Scientist: The target is bacterial adenosylcobinamide kinase: MKSSKFKVQSSKKDPQPSPRDSRLIFVTGGCRSGKSKYALKLAESMNGRKLYLATGEPFDEEMAERIKKHKKERGNNWTTIEEPINVIDAVKKNKRCDVILLDCLTLWISNLLMKDSRLKKIIVNLISTCKHSKANIIIVSNEVGLGIVPDNELARKFRDIIGLANQRIAAASDDVYFVVSGIPLKIK

The starting binder is this nanobody, numbered sequentially along its chain: EVQLVESGGGLVQPGGSLTLSCAASGFTFRSYFIAWYRQAPGKKRELVAGISKYGFTGYADSVKGRFTISRDNAKNSVYLQMNSLRAEDTAVYYCAAIGFDHEGGGFIEYWGQGTLVTVSS

Here is the predicted structure of the unmutated complex.
């Protein structure tokens, strides 16, 4: 193995600006794994204003109720936005939030199915937007590769698209959790 | 009781048109992805067209430009407008409703009984 190349020091010794310390966190898991509940726990452990960015209709009524309870008990530090399509714009628009909980990538991609064959580009744009945000961003998504393979062509196509999106998001994330039976396992 | 009932099939000449309808009951229709499939004798069932709950559509290459899928959530109905029909479009056409369970792996699907389309000179 070859050693690292020689580094030339700058002629100025000005400190570089502190890097962003906000994080991109990916939380994945199977059916009824508790992934959204764990993601909420992570968001609650962080300080500041929090956005619950929901991409589906009441598919996660437990999360909605939990957020209502936290808001009632701890004052008004949560905002809920239901945005099934324009998620990237929603992240950009909410610059004052310190924490964004995106729930979930899986349903967002399903909402975009058939809209545009360029879903890969849309995922790359989401990653770029999240990495440039000042907020800590938690993305929830389903693990779809460990379940029964669907018996219809469209469902199989969707499964493959989600799997590739999960790989891209996980690769870009600072932390990755796999939640199984309510127990989080940090895998990155 | 979940039901999907197709109608509008029949005999048509090459170059003709038909409109298929699918009426749904027994489930929350507006929350489902709806698709038309077809199965010709001796062939595998194939996806023809699909429409998302937000109205985004997709088509098999063999029917793109000739077929148009649409939905009317108020009537719990989906339609397939088939134009410029060819002999190879002869098949039993099925309506399917597909729910995406974001909990992973679990697709919910309902199927109709099918309606026969025959394209013959």
């Amino acid at each position: 193995m070859k050693s690292s190349k020689f580094k030339v020091q700058s002629s100025k010794k000005d400190p570089q600006p502190s890097p962003r310390d906000s994080r991109l966190i990916f939380v994945t898991g199977g059916c009824r794994s508790g992934k959204s509940k764990y993601a909420l726990k992570l968001a609650e452990s962080m300080n500041g204003r929090k956005l619950y960015l929901a991409t589906g209709e009441p598919f996660d009524e437990e999360m909605a109720e939990r957020i209502k309870k936290h808001k009632k008990e701890r004052g008004n530090n949560w905002t809920t936005i239901e945005e099934p399509i324009n998620v990237i714009d929603a992240v950009k628009k909410n610059k004052r939030c310190d924490v964004i909980l995106l729930d979930c990538l899986t349903l967002w991609i399903s909402n975009l199915l058939m809209k545009d064959s360029r879903l890969k580009k849309i995922i790359v744009n989401l990653i770029s937007t999240c990495k440039h945000s000042k907020a800590n961003i938690i993305i929830v998504s389903n693990e779809v590769g460990l379940g029964i393979v669907p018996d219809n062509e469209l469902a199989r196509k969707f499964r493959d698209i989600i799997g590739l999106a999960n790989q891209r998001i996980a690769a870009a994330s600072d932390d990755v959790y796999f939640v199984v039976s309510g127990i989080p396992l940090k895998i990155k | 009781e979940v039901q999907l009932v197709e109608s509008g099939g029949g005999l048509v000449q090459p170059g003709g048109s038909l409109t298929l309808s699918c009426a749904a009951s027994g489930f929350t229709f507006r929350s489902y992805f709806i698709a038309w499939y077809r199965q010709a004798p001796g062939k595998k069932r194939e996806l023809v067209a699909g429409i998302s709950k937000y109205g985004f559509t997709g088509y098999a290459d063999s029917v793109k430009g000739r077929f148009t899928i649409s939905r009317d959530n108020a009537k719990n109905s989906v339609y397939l407008q088939m134009n410029s029909l060819r002999a190879e479009d002869t098949a039993v056409y099925y309506c399917a409703a597909i729910g995406f369970d974001h909990e992973g792996g679990g697709f919910i699907e309902y199927w109709g009984q099918g309606t026969l389309v025959t394209v013959s000179s």

Colleague: All the structures and outcomes here are computed, not measured.

Scientist: The first trial makes Phe100→Asn and Phe107→Leu in the binder's CDR3. Phe100 rests against target Ser110 and Phe158, and Phe107 against Pro150, Ala155 and Phe158. Would that be a gain or a loss for binding?

Colleague: A large predicted loss. No reliable pose emerges. The rings probably cover the nonpolar patch around target Phe158, but this pair can't show which matters more.

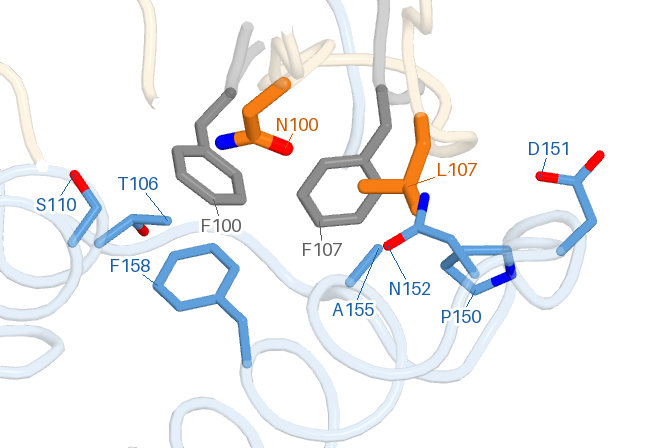
Phe100→Asn and Phe107→Leu overlaid on the earlier pose near target Ser110, Pro150 and Phe158, with old side chains gray, new ones orange and target residues blue. Each close-up shows one of several predicted models, with close polar atoms joined by dashes; the discussion ignores those that don't recur across predictions.

Scientist: Is Phe100→Ala alone, removing the ring beside target Ser110 and Phe158, an improvement or a regression?

Colleague: A severe regression in predicted binding, again without a dependable pose. Alanine is likely too small to fill the ring's space.

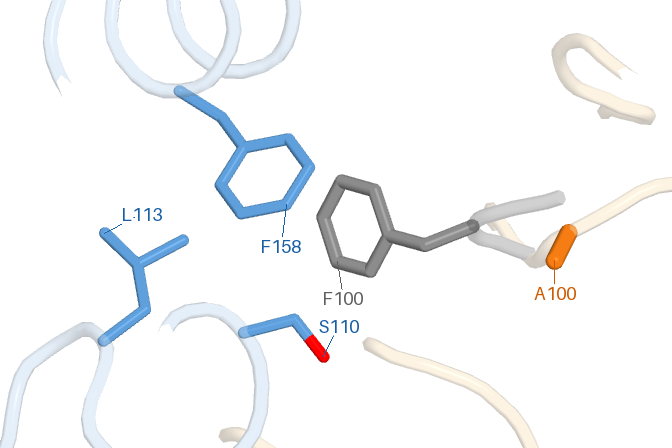
Phe100→Ala overlaid on the earlier pose, beside target Ser110, Leu113 and Phe158.

Scientist: Tell me if Phe107→Val, at the contact with target Pro150, Ala155 and Phe158, compromises binding.

Colleague: Yes, predicted binding is compromised. The pose is uncertain, but valine may be too short to span that patch.

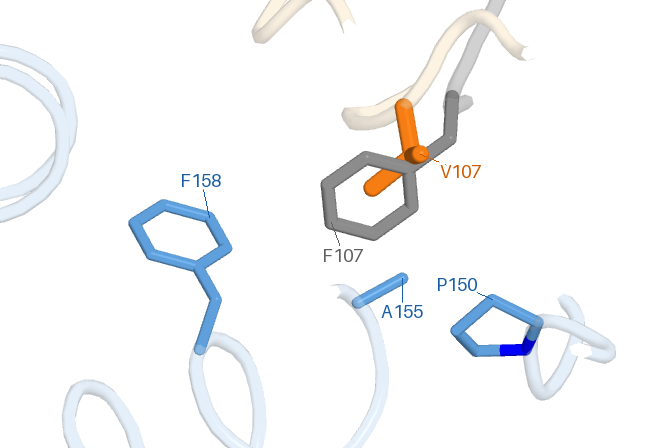
Phe107→Val with target Pro150, Ala155 and Phe158.

Scientist: Binder Ser52 in CDR2 grazes target Leu113, and Gly104 in CDR3 grazes Cys31 and Asn142. Is Ser52→Ile with Gly104→Arg harmful or helpful?

Colleague: Harmful, the prediction suggests. Either larger side chain might crowd the interface, but there is no trustworthy pose to check.

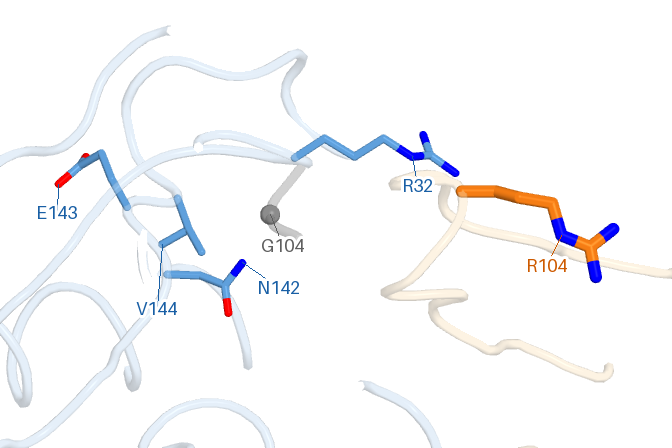
Gly104→Arg overlaid on the earlier pose, near target Arg32, Asn142 and Val144.

Scientist: Does Phe100→Met with Phe107→Val, replacing both rings on target Phe158, weaken or strengthen binding?

Colleague: It greatly weakens predicted binding and leaves the pose unresolved. Being hydrophobic seems insufficient without the rings' shape. The start remains the best design so far.

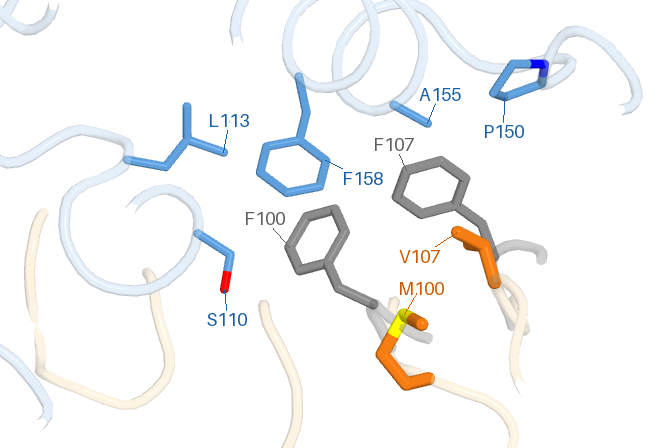
Phe100→Met and Phe107→Val overlaid on the earlier pose, near target Ser110, Pro150 and Phe158.

Scientist: Binder Ser31 in CDR1 only brushes target Glu57. What's your verdict on Ser31→Gly: a help, a hindrance or neither?

Colleague: A predicted help, and it is carried forward. Gly31 hardly meets target Phe59, but binder Thr28 and Arg30 now lie against that ring, and Thr28 also reaches target Asp60. Glycine's flexibility may let the loop settle closer.

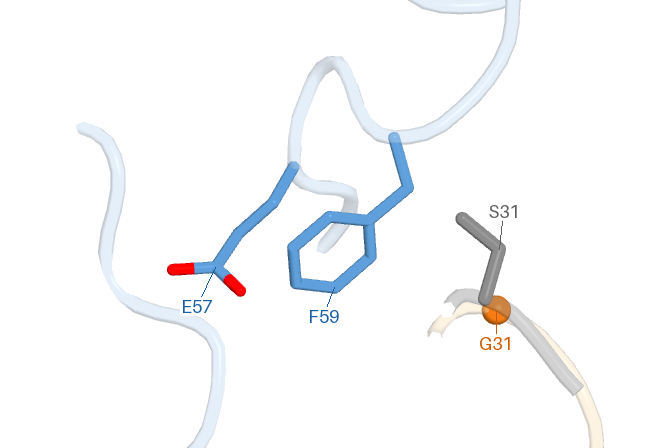
Ser31→Gly with target Glu57 and Phe59.

Scientist: In that design's CDR3, Ile98 contacts target Asn152, while Phe107 covers Pro150, Ala155, Phe158 and Arg159. Would Ile98→Val with Phe107→Val be a gain or a loss?

Colleague: A predicted loss. Val98 just skims target Asn152, and Val107 keeps only Ala155. The missing ring is the likelier cause, since that change hurts alone.

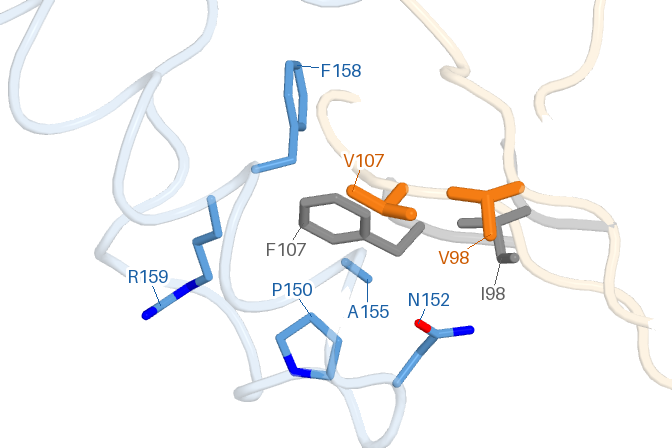
Ile98→Val and Phe107→Val with target Asn152, Ala155 and Phe158.

Scientist: Binder Ile98 and Glu109 both meet target Asn152, the glutamate through a hydrogen bond. Is Ile98→Val with Glu109→Ser an improvement or a regression over the best design so far?

Colleague: A computed improvement, so both stay. Val98 sits against target Ala155, Ser109 lightly touches Asp151 and Asn152, and binder Phe107 gains target Val144. Removing a negative charge near target Asp151 may ease repulsion, though neither change is tested alone.

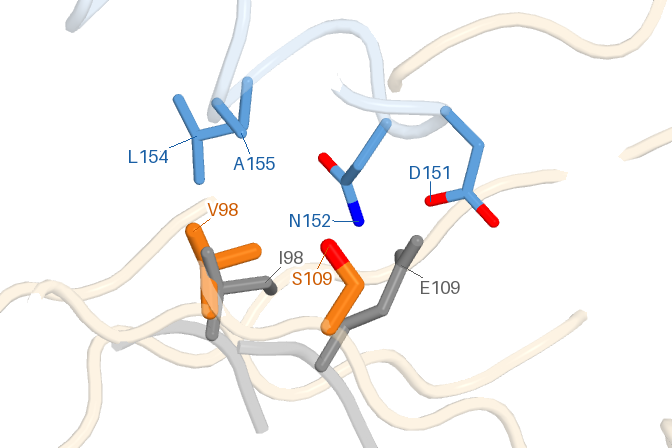
Ile98→Val and Glu109→Ser with target Asp151, Asn152 and Ala155.

Scientist: Binder Phe107 now spans target Val144, Pro150, Phe158 and Arg159. Tell me if Phe107→Val compromises binding in this setting.

Colleague: Yes, modelled binding is badly compromised. Valine reaches only target Ala155. Binder Phe100 also loses target Val144, and binder His102 loses its backbone hydrogen bond to Asn142, so the ring may brace the whole loop.

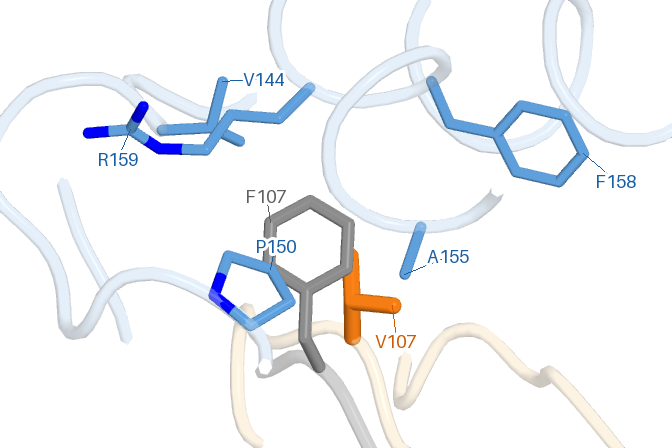
Phe107→Val with target Val144, Pro150, Ala155 and Phe158.

Scientist: Binder Gly31 brushes target Phe59, and Ser109 brushes Asp151 and Asn152. Is Gly31→Ser with Ser109→Asp harmful or helpful?

Colleague: Very harmful, by the prediction. Ser31 grazes target Pro58, and CDR1's packing against Phe59 and Asp60 disappears. Asp109 puts a negative charge back beside target Asp151. Both effects could contribute.

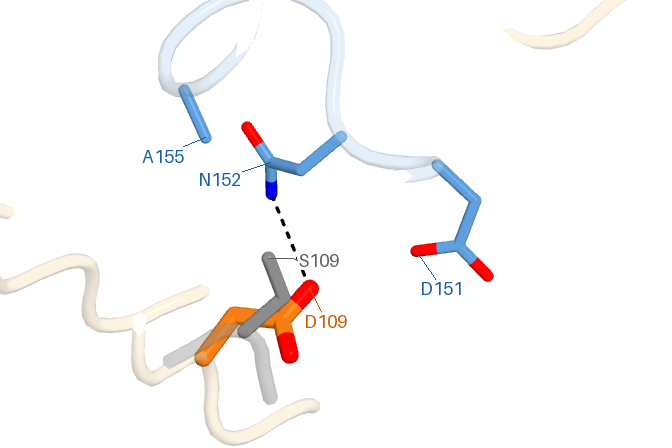
Ser109→Asp with target Asp151, Asn152 and Ala155.

Scientist: Does Ser109→Arg, at that same light contact with target Asp151 and Asn152, weaken or strengthen binding?

Colleague: It sharply weakens predicted binding. Arginine finds no lasting partner, the pose shifts, and the binder's framework Tyr37 loses its hydrogen bond to target Asn152. Its bulk probably outweighs any attraction to the nearby acid.

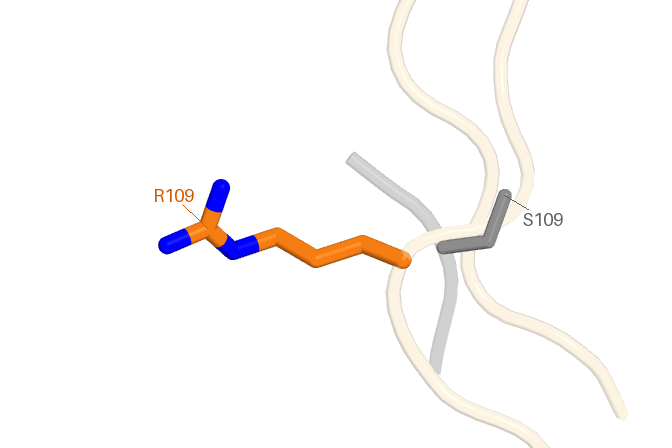
Ser109→Arg with the old binder overlaid on the new pose and no target residue close enough to draw.

Scientist: And your verdict on Phe107→Met, replacing the ring against target Val144, Pro150, Phe158 and Arg159?

Colleague: A predicted hindrance. Methionine only skims target Pro150 and Ala155, and binder Asp101 loses its salt bridge to target Arg66. A flexible chain seems a poor substitute for a broad, rigid ring.

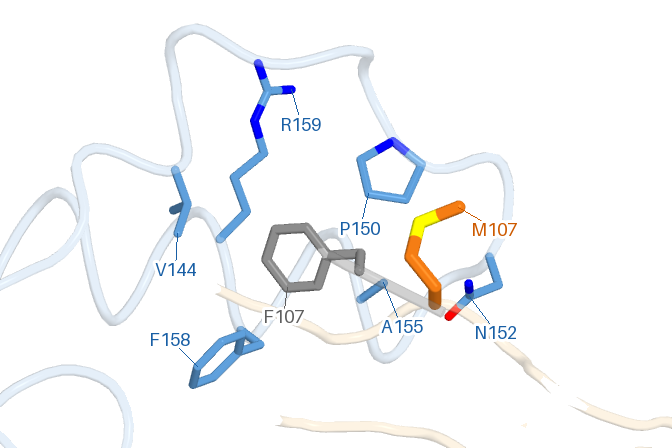
Phe107→Met with target Val144, Pro150, Ala155 and Phe158.

Scientist: Binder Phe56 in CDR2 lies against target Met114 and Lys115, and Phe100 against Thr106, Asn142, Val144 and Phe158. Would Phe56→Ala with Phe100→Trp be a gain or a loss?

Colleague: A large computed loss. Ala56 scarcely reaches target Met114, while Trp100 keeps the old partners except Phe158. Lost nonpolar packing at either site could explain it.

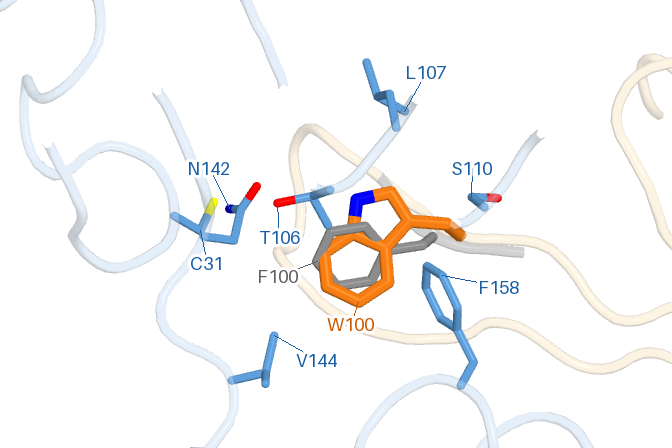
Phe100→Trp with target Thr106, Asn142, Val144 and Phe158.

Scientist: Binder His102 contacts target Cys104 and Leu107, with a backbone hydrogen bond to Asn142. Is His102→Phe, together with Phe107→Ile on the target's Phe158 patch, an improvement or a regression?

Colleague: A predicted regression. Phe102 keeps the packing and adds target Arg66 but lacks the hydrogen bond. Ile107 meets target Pro150, Ala155 and Phe158 but loses Val144 and Arg159. Either change might loosen CDR3.

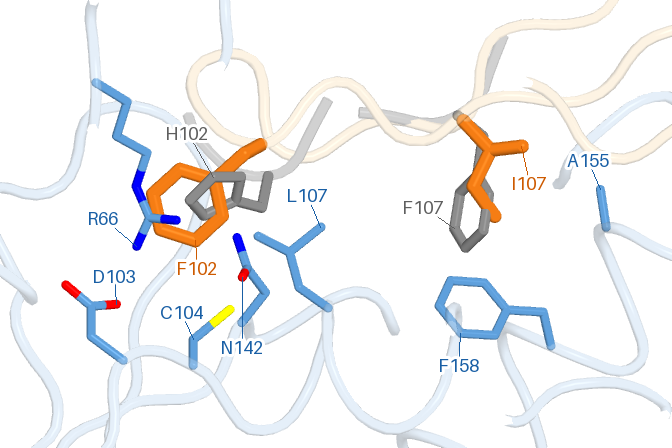
His102→Phe and Phe107→Ile with target Arg66, Cys104, Leu107 and Phe158.

Scientist: Binder Lys53 in CDR2 touches target Phe59 and hydrogen-bonds to Ser110 and Asn111, while Glu103 in CDR3 leans on target Arg66. Tell me if Lys53→Ile with Glu103→Arg compromises binding.

Colleague: Yes, binding is expected to suffer. Isoleucine's side chain cannot make those hydrogen bonds. Arg103 gains a salt bridge to target Glu61 and a backbone hydrogen bond to Arg32, but sits near Arg32's positive charge. The costs apparently outweigh the new bonds.

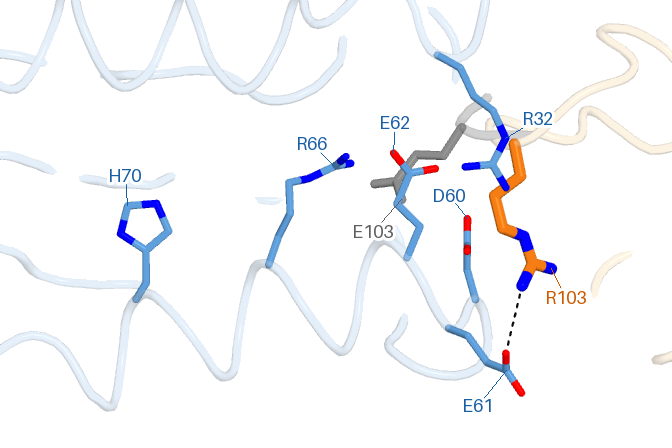
Glu103→Arg with target Arg32, Glu61, Glu62 and Arg66.

Scientist: Binder Arg30 rests on target Phe59, and Thr57 in CDR2 grazes Met114. Is Arg30→Tyr with Thr57→Leu harmful or helpful?

Colleague: Harmful, as modelled. Tyr30 only brushes target Glu57, Leu57 has no stable contact, and binder Thr28 leaves target Phe59 and Asp60. The lost CDR1 packing is a plausible cause.

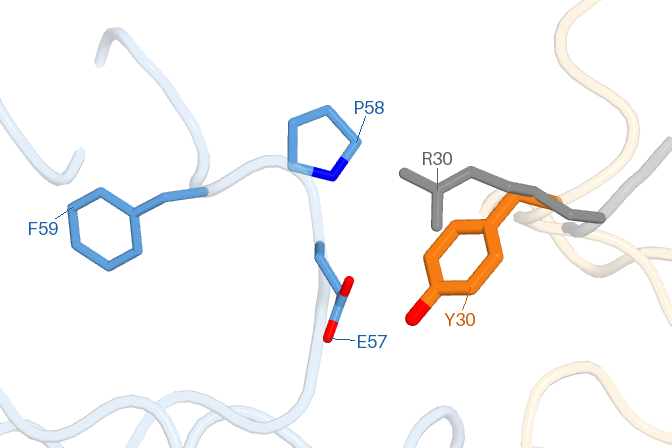
Arg30→Tyr with target Glu57, Pro58 and Phe59.

Scientist: Binder Phe33 in CDR1 contacts target Leu113, Met114 and Leu154, while Gly104 skims Cys31 and Arg32. Does Phe33→Ile with Gly104→Arg weaken or strengthen binding?

Colleague: It strengthens predicted binding, and both changes are kept. Ile33 retains only target Leu113, but binder Ser52 now meets Met114. Arg104 forms a salt bridge with target Glu62, despite Arg32 nearby. That bridge may help, though the same arginine fares worse alongside Ser52→Ile in the starting design, so neither change gets sole credit.

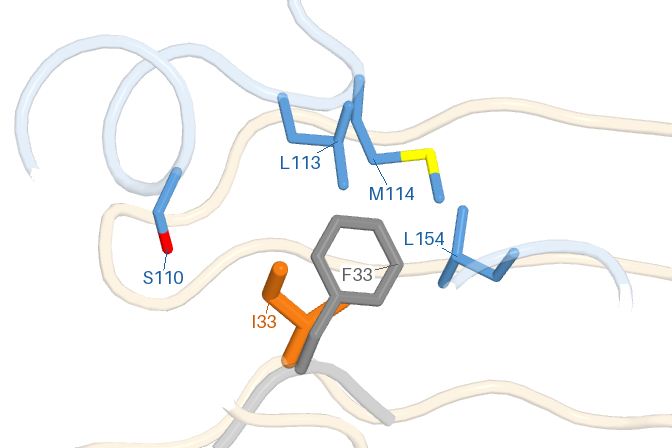
Phe33→Ile with target Leu113, Met114 and Leu154.

Scientist: Binder Lys53 still bonds to target Ser110 and Asn111, and His102 still meets Cys104, Leu107 and Asn142. Is Lys53→Leu with His102→Phe a help, a hindrance or neither?

Colleague: A predicted hindrance. Leu53 makes no lasting contact. Phe102 nestles among target Cys104, Thr106, Leu107 and Asn142, but without the backbone hydrogen bond. The extra packing probably fails to repay the lost polar contacts.

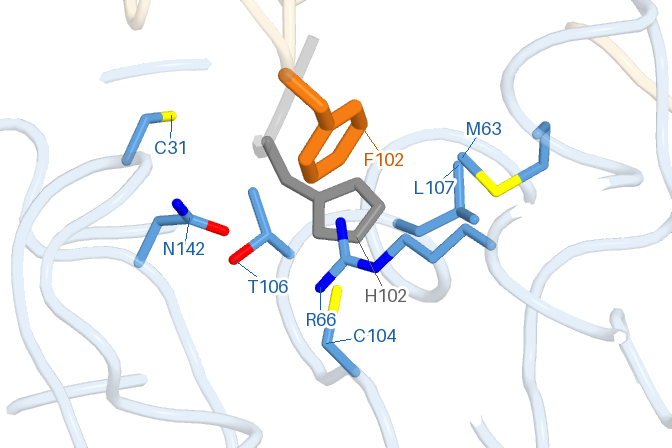
His102→Phe with target Cys104, Thr106, Leu107 and Asn142.

Scientist: Which design is best overall?

Colleague: The one carrying Ser31→Gly, Phe33→Ile, Ile98→Val, Gly104→Arg and Glu109→Ser. Its predicted binding is far better than the start's, with moderate confidence in the interface. Its sequence is: EVQLVESGGGLVQPGGSLTLSCAASGFTFRGYIIAWYRQAPGKKRELVAGISKYGFTGYADSVKGRFTISRDNAKNSVYLQMNSLRAEDTAVYYCAAVGFDHERGGFISYWGQGTLVTVSS

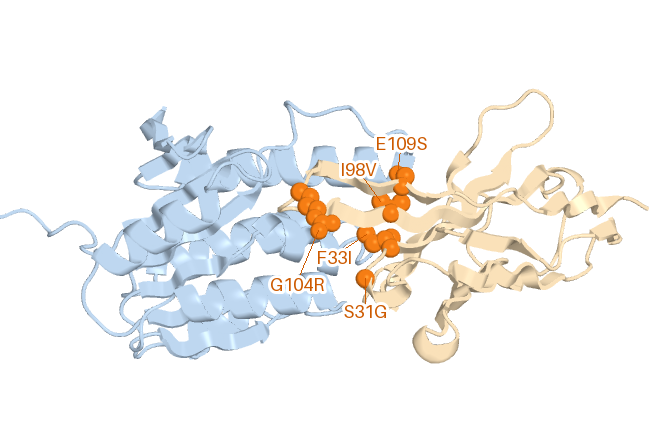
The final complex, with the target pale blue, the binder pale orange and side chains that differ from the start as orange spheres.

Scientist: So what does this target want from a binder?

Colleague: The predictions favor phenylalanine at binder positions 100 and 107, covering the nonpolar surface around target Val144 and Phe158. They also favor glycine at 31, which seems to let CDR1 lie against target Phe59. Single changes support all three.

The other preferences rest mostly on paired changes. In CDR2, they are Lys53 for hydrogen bonds to target Ser110 and Asn111, and Phe56 for packing against Met114. In CDR3, they are His102 beside target Asn142, Glu103 beside Arg66, and Arg104 reaching Glu62. Branched nonpolar residues suit binder positions 33 and 98, and a small, neutral serine suits 109, where it ends up hydrogen-bonded to target Asp151.

The predictions argue against shrinking either CDR3 phenylalanine, putting charge or bulk at binder position 109, and trading the polar residues at 53 and 102 for purely hydrophobic ones.